Biochemist: The target is a PTS EIIA type-4 domain-containing protein from Lentilactobacillus, and the binder is a nanobody.

Target sequence: MISILVASHGRLSEEIVKTSEMIAGKQAQISWLSLDPNDGIDSLQAKYNKALTVFTEHHDVLIFTDMWGGSPFEAAGRIVADNPKHIALIGGVNLPILLEAFVSRKTSLTNLVDHLMSVSKNAIRQFKLSENHEGI

Starting nanobody: QVQLQESGGGLVQAGGSLRLSCAASGSTSSIFLTGWYRQAPGKEREFVAAIFSSGFGLYRDSVKGRFTISRDNAKNTVYLQMNSLKPEDTAVYYCAAEASEEFGSKQYWGQGTQVTVSS

The predicted pose of the binder on its target:
Amino acid sequence: MISILVASHGRLSEEIVKTSEMIAGKQAQISWLSLDPNDGIDSLQAKYNKALTVFTEHHDVLIFTDMWGGSPFEAAGRIVADNPKHIALIGGVNLPILLEAFVSRKTSLTNLVDHLMSVSKNAIRQFKLSENHEGI
Amino acid sequence: QVQLQESGGGLVQAGGSLRLSCAASGSTSSIFLTGWYRQAPGKEREFVAAIFSSGFGLYRDSVKGRFTISRDNAKNTVYLQMNSLKPEDTAVYYCAAEASEEFGSKQYWGQGTQVTVSS
């Protein structure tokens, strides 16, 4: 079962994980990590390394960051570069994608990432009434 | 807006070296990641290497140890040093930059430079 780590500027990662568990129930092998005001890339990388020590030894890990770019993203990118076969990174997260990860995490890391990327288009859609009826 | 200009491509024998340059102009202070992608005829475009504005480099496994990405902040230029070139490195090489926008990021591309490695 793939471990999931959500990282963000501020408390977004904590709140989205808590909200996802309100919907899906308690989840095993999930945590969050925040960029605090005093953090730089090196201190974030240290936070990632500490959190991943348990996961890396027993399970593959998928990291979500709040956005593509910024310090949480770069620090995670450095972590992936050091262990790319066991750690993957998706830049950007929302509630539907995180919930999908919970139900799809009993697969290989590569298959989980491919699956999440394939369904990500449906995670954010414009509600349209007059142009195209796909989806609505 | 960001404009990217590649240079340094050409014809080289297997085992040779080339250095590609990607010069950025415009709103370059918002760039946080610059990279190289390549596309051979009949194949999909693939990641080669990228460098964060911090200087940390990322590499495709097949080029690790042979290629080195670097940046010169004063010139707003990213370099790809390609050593021990192989015929399978033959492709059009594209520079791409990721730049921060007010609410997200935007990707910019150069026009590409041809690299041909003969045996």

Where do they meet?

Structural biologist: At a target loop containing W68 and G69, and a helix carrying F73, E74, R78 and A81. Numbering runs sequentially along each chain, without an antibody scheme. All structures and binding effects here are computed predictions, not experimental results.

Biochemist: The first step is S105G, in the nanobody's CDR3, where the serine grazes target W68. What happens?

Structural biologist: The modelled interaction is essentially unchanged, so the start remains our baseline, the best design so far. Glycine makes no lasting contact, and a new backbone hydrogen bond between binder E101 and W68 brings no net benefit.

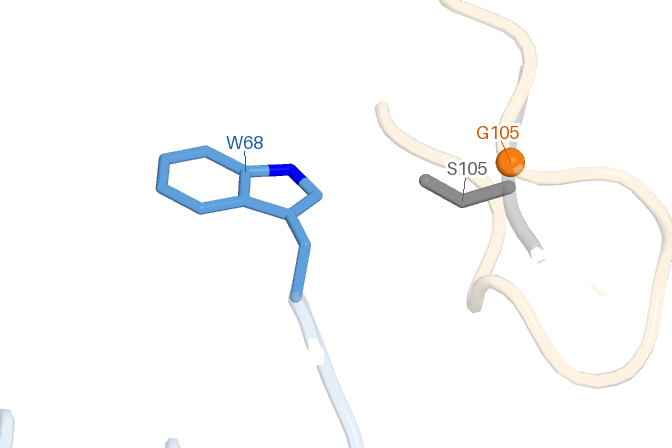
S105G beside target W68, with the old side chain gray, the new one orange and target residues blue. Only one of the repeated predictions is pictured each time, with dashes for its possible hydrogen bonds; the text counts only contacts that most of the models share.

Biochemist: And F52G+F56S, in CDR2? F52 rests against target F73 and E74, and F56 against R78 and A81.

Structural biologist: A large predicted loss. The nanobody has no reliable placement, probably because both rings covering the helix are gone, though their effects cannot be separated here.

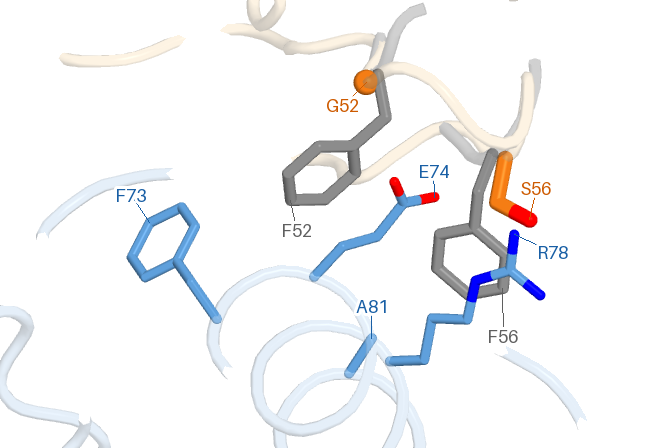
F52G+F56S laid onto the earlier pose, with target F73, E74, R78 and A81.

Biochemist: Between them, S54 hydrogen-bonds to target E74 and R78. What does S54D do?

Structural biologist: The modelled interaction gets much weaker, and no convincing complex emerges. Aspartate might suit R78, but it likely puts negative charge too near E74.

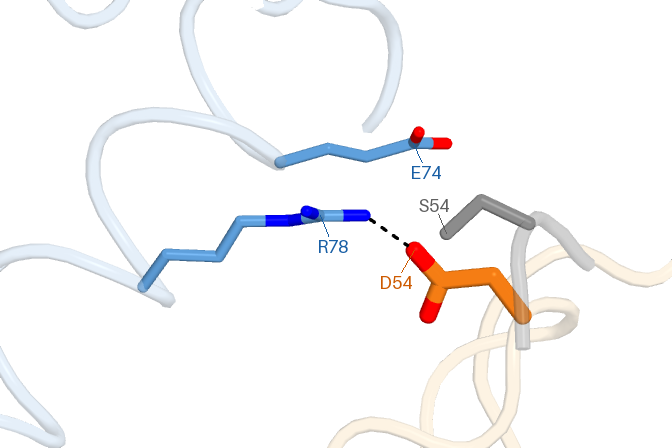
S54D with target E74 and R78.

Biochemist: What about E98D+S100F, in CDR3? E98 lies against target W68, while S100 has no consistent partner.

Structural biologist: A large predicted gain, and this becomes the baseline. D98 hydrogen-bonds to W68, and F100 sits against target G69. The shorter acid may be better placed for the indole NH, while glycine leaves backbone exposed for a ring to cover. Neither replacement can take the credit alone.

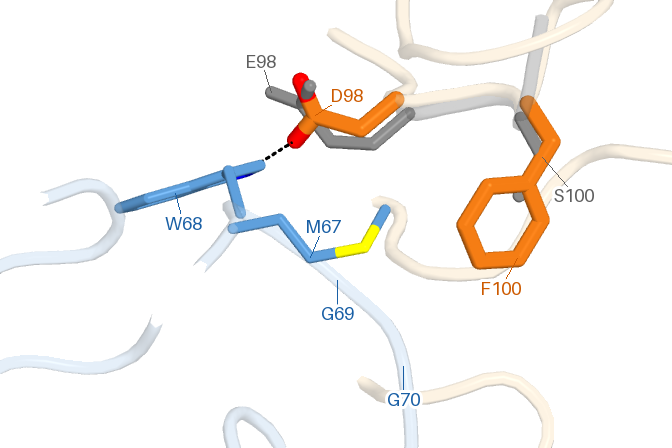
E98D+S100F with target M67, W68, G69 and G70.

Biochemist: F52Y adds a hydroxyl to the ring touching target F73 and E74. How does it fare?

Structural biologist: It is expected to be a far weaker binder, and its position becomes uncertain. Perhaps there is no room for the hydroxyl, or burying it costs too much.

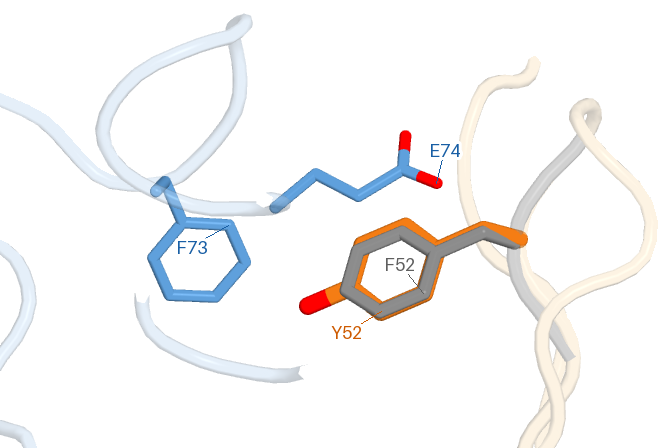
F52Y laid onto the earlier pose, with target F73 and E74.

Biochemist: What does S105P make of the serine's faint contact with target W68?

Structural biologist: Predicted binding stays about level, and the baseline stands. Proline meets W68 more fully and binder F100 reaches target M67, but these contacts seem to add little.

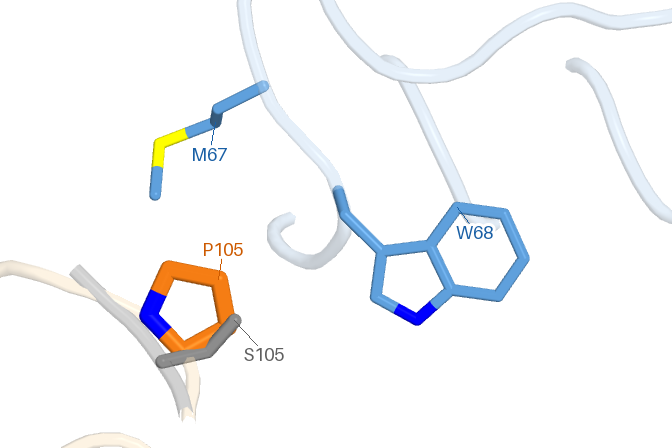
S105P with target M67 and W68.

Biochemist: In CDR1, L33 just brushes target W68 and F73. What comes of L33M?

Structural biologist: No appreciable predicted change, so leucine stays. Methionine nestles against both rings, but ordering its flexible chain may offset the closer fit.

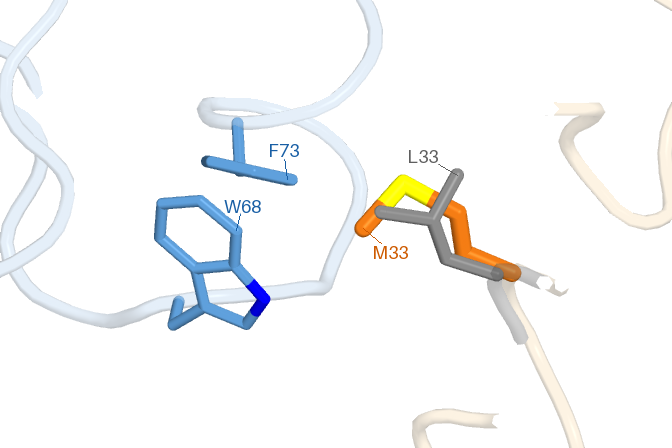
L33M with target W68 and F73.

Biochemist: And F56Y, at the ring lying over target R78 and A81?

Structural biologist: The modelled interaction holds roughly steady, and the baseline keeps phenylalanine. Tyrosine retains the R78 contact without the one to A81, suggesting that a similarly sized ring along the arginine is enough.

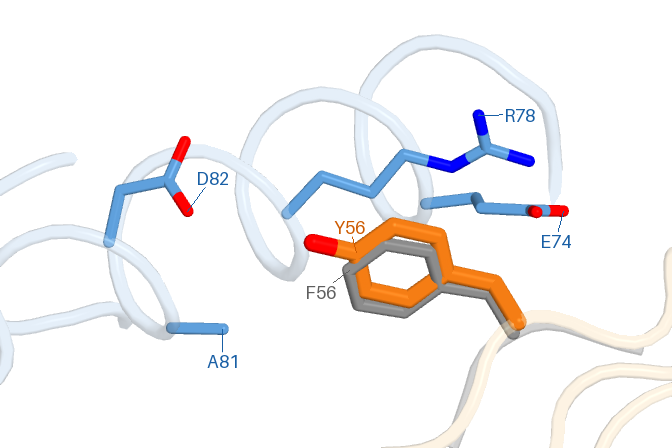
F56Y with target E74, R78, A81 and D82.

Biochemist: Next is F32Y+S54G. F32, in CDR1, contacts target W68 and G69, while S54 bonds to E74 and R78.

Structural biologist: That gives a large predicted loss, with no dependable binding arrangement. Glycine cannot make serine's side-chain hydrogen bonds, and tyrosine may crowd the target loop. Either or both could be responsible.

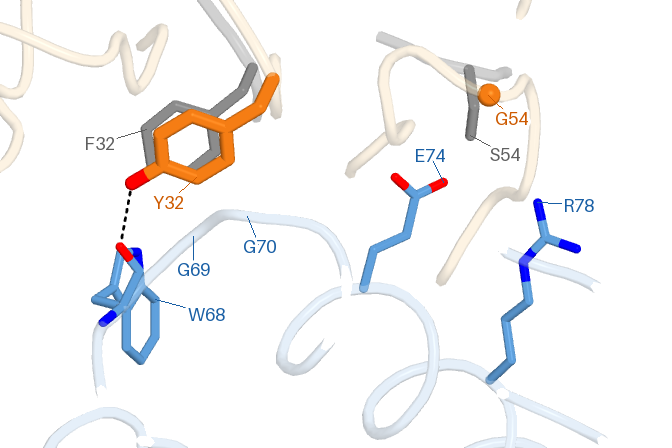
F32Y+S54G with target W68, G69, G70, E74 and R78.

Biochemist: Binder D98 has that hydrogen bond to target W68. What follows from D98L?

Structural biologist: The modelled interaction gets far weaker, and the complex is poorly defined. Leucine has a similar shape but cannot accept the bond, so polarity probably matters here.

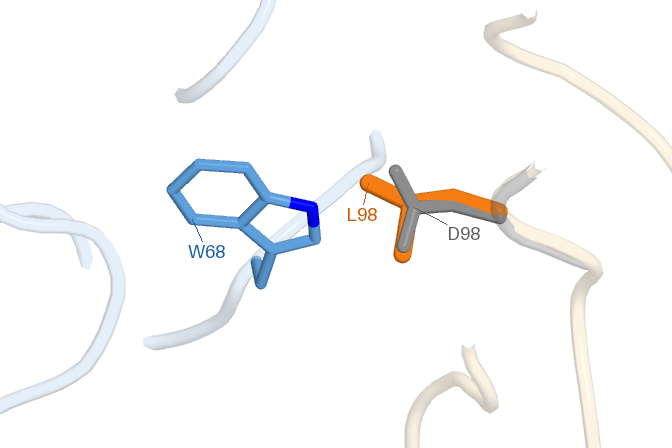
D98L laid onto the earlier pose, with target W68.

Biochemist: How about F32V+F56W? The first changes a ring against target W68 and G69, the second a ring against R78 and A81.

Structural biologist: This variant is expected to be a much weaker binder and cannot be placed with confidence. Valine may leave a gap while tryptophan crowds the helix, but this step alone cannot apportion the effect.

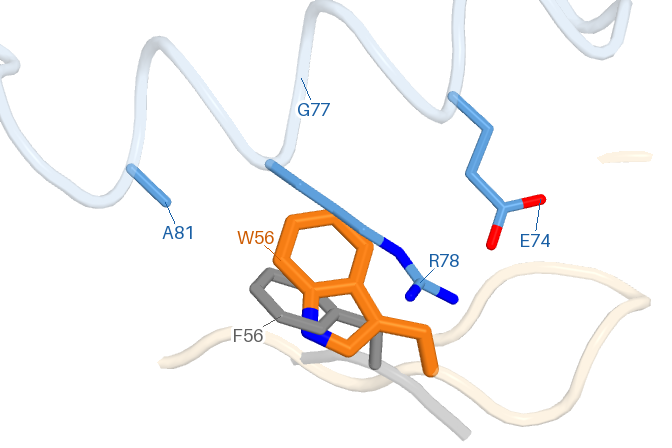
F56W, from this pair, with target E74, G77, R78 and A81.

Biochemist: S105Y puts a ring where serine skims target W68. What is the result?

Structural biologist: A predicted loss. Tyrosine does lie against W68, but binder F100 shifts from target G69 to M67. Since glycine and proline are tolerated, the bulkier residue may be disturbing how CDR3 sits.

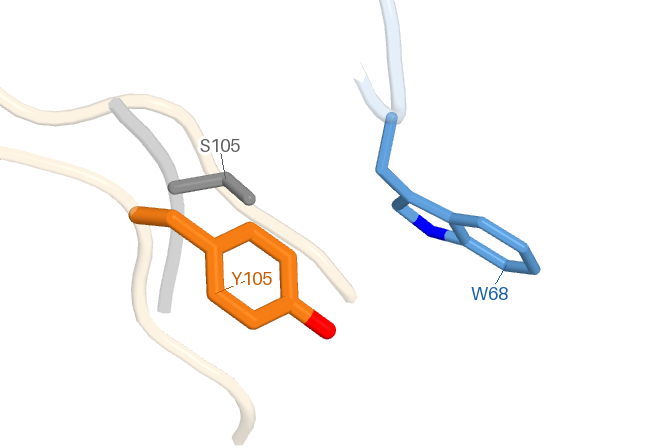
S105Y with target W68.

Biochemist: And F56W alone, replacing the phenylalanine against target R78 and A81?

Structural biologist: The modelled interaction gets weaker, though less so than with the pair. Tryptophan keeps both contacts and adds target G77, while binder F100 picks up M67. The contacts do not explain the loss; the larger ring may fit awkwardly.

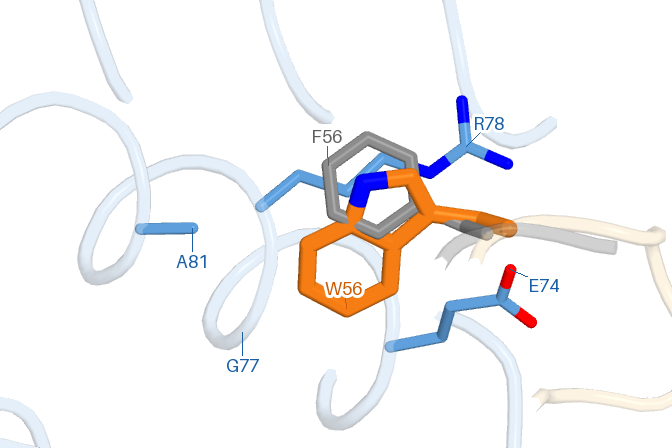
F56W with target E74, G77, R78 and A81.

Biochemist: G104, in CDR3, makes no persistent contact with the target. What does G104L do?

Structural biologist: The modelled interaction gets stronger, making this the baseline. Leucine does not engage the target either. Binder F100 adds target M67, but that also happens in variants with no predicted gain, so the cause is unclear. Replacing glycine might restrain the loop in a useful shape.

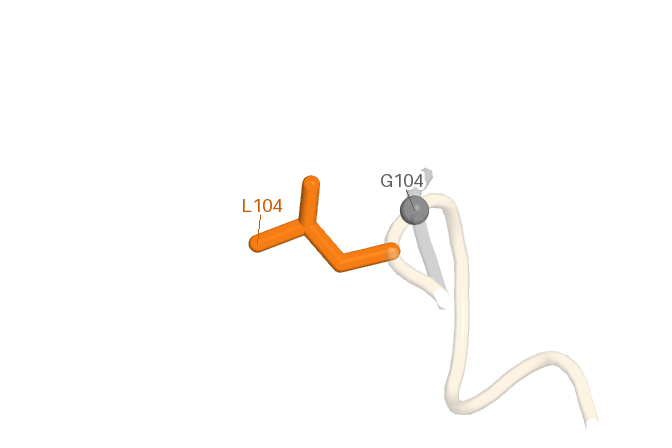
G104L, with no target residue near enough to be drawn.

Biochemist: What about F56E+D98F? F56 covers target R78 and A81, and D98 bonds to W68.

Structural biologist: The predicted loss is large, and no trustworthy placement remains. A possible salt bridge to R78 apparently cannot make up for removing both the ring and the hydrogen bond, although the replacements' separate effects are unknown.

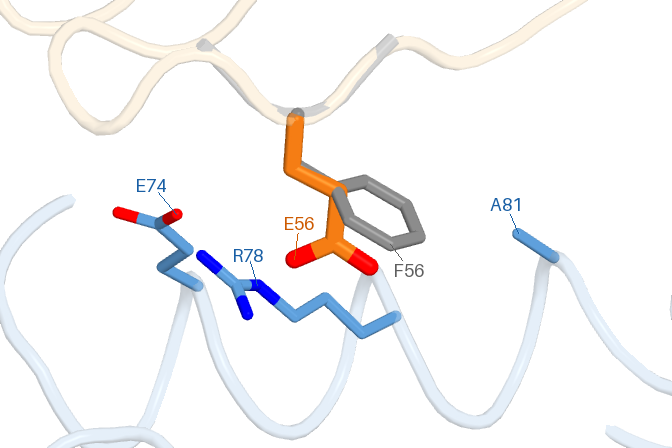
F56E, from this pair, laid onto the earlier pose with target E74, R78 and A81.

Biochemist: And F32V by itself, where phenylalanine spans target W68 and G69?

Structural biologist: It is expected to be a far weaker binder. Valine keeps only W68, and binder F100 also loses G69, while binder D98 and S105 settle against W68. The ring at 32 likely both covers the target loop and helps position F100.

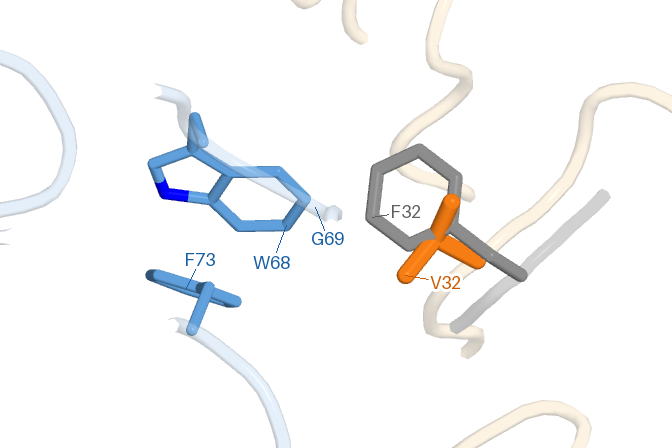
F32V with target W68, G69 and F73.

Biochemist: Which design ranks highest overall?

Structural biologist: The one carrying E98D+S100F+G104L. It is expected to be a much stronger binder than the start, with moderate confidence in its predicted interface.

Final nanobody: QVQLQESGGGLVQAGGSLRLSCAASGSTSSIFLTGWYRQAPGKEREFVAAIFSSGFGLYRDSVKGRFTISRDNAKNTVYLQMNSLKPEDTAVYYCAADAFEEFLSKQYWGQGTQVTVSS

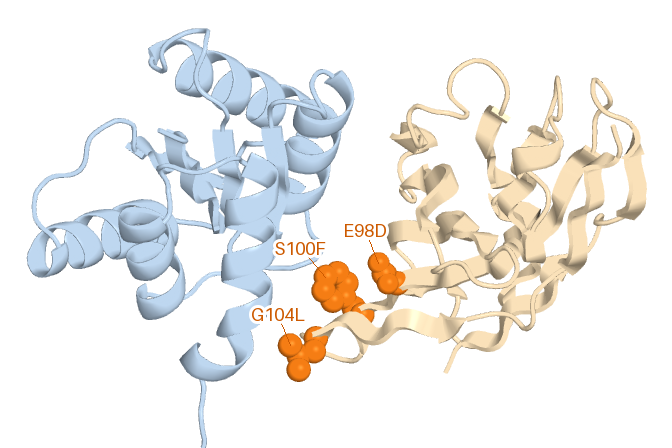
The final complex, with the target pale blue, the binder pale orange and side chains that differ from the start as orange spheres.

Biochemist: So what does this target want from a binder?

Structural biologist: The predictions favor aromatic rings alongside small, well-placed polar groups. On the target helix, that means binder F52 against F73 and E74, S54 bonding to E74 and R78, and phenylalanine or tyrosine at 56 along R78. On the target loop, it means binder F32 over W68 and G69, and D98 bonding to W68, accompanied by F100 against M67 and G69. Leucine at binder position 104 appears to help indirectly.

In the binder, they disfavor tyrosine at 52, aspartate at 54, valine at 32, a hydrophobic residue at 98, and the extra bulk of tryptophan at 56 or tyrosine at 105. Simply adding contact with target W68, from position 33 or 105, brings no predicted gain.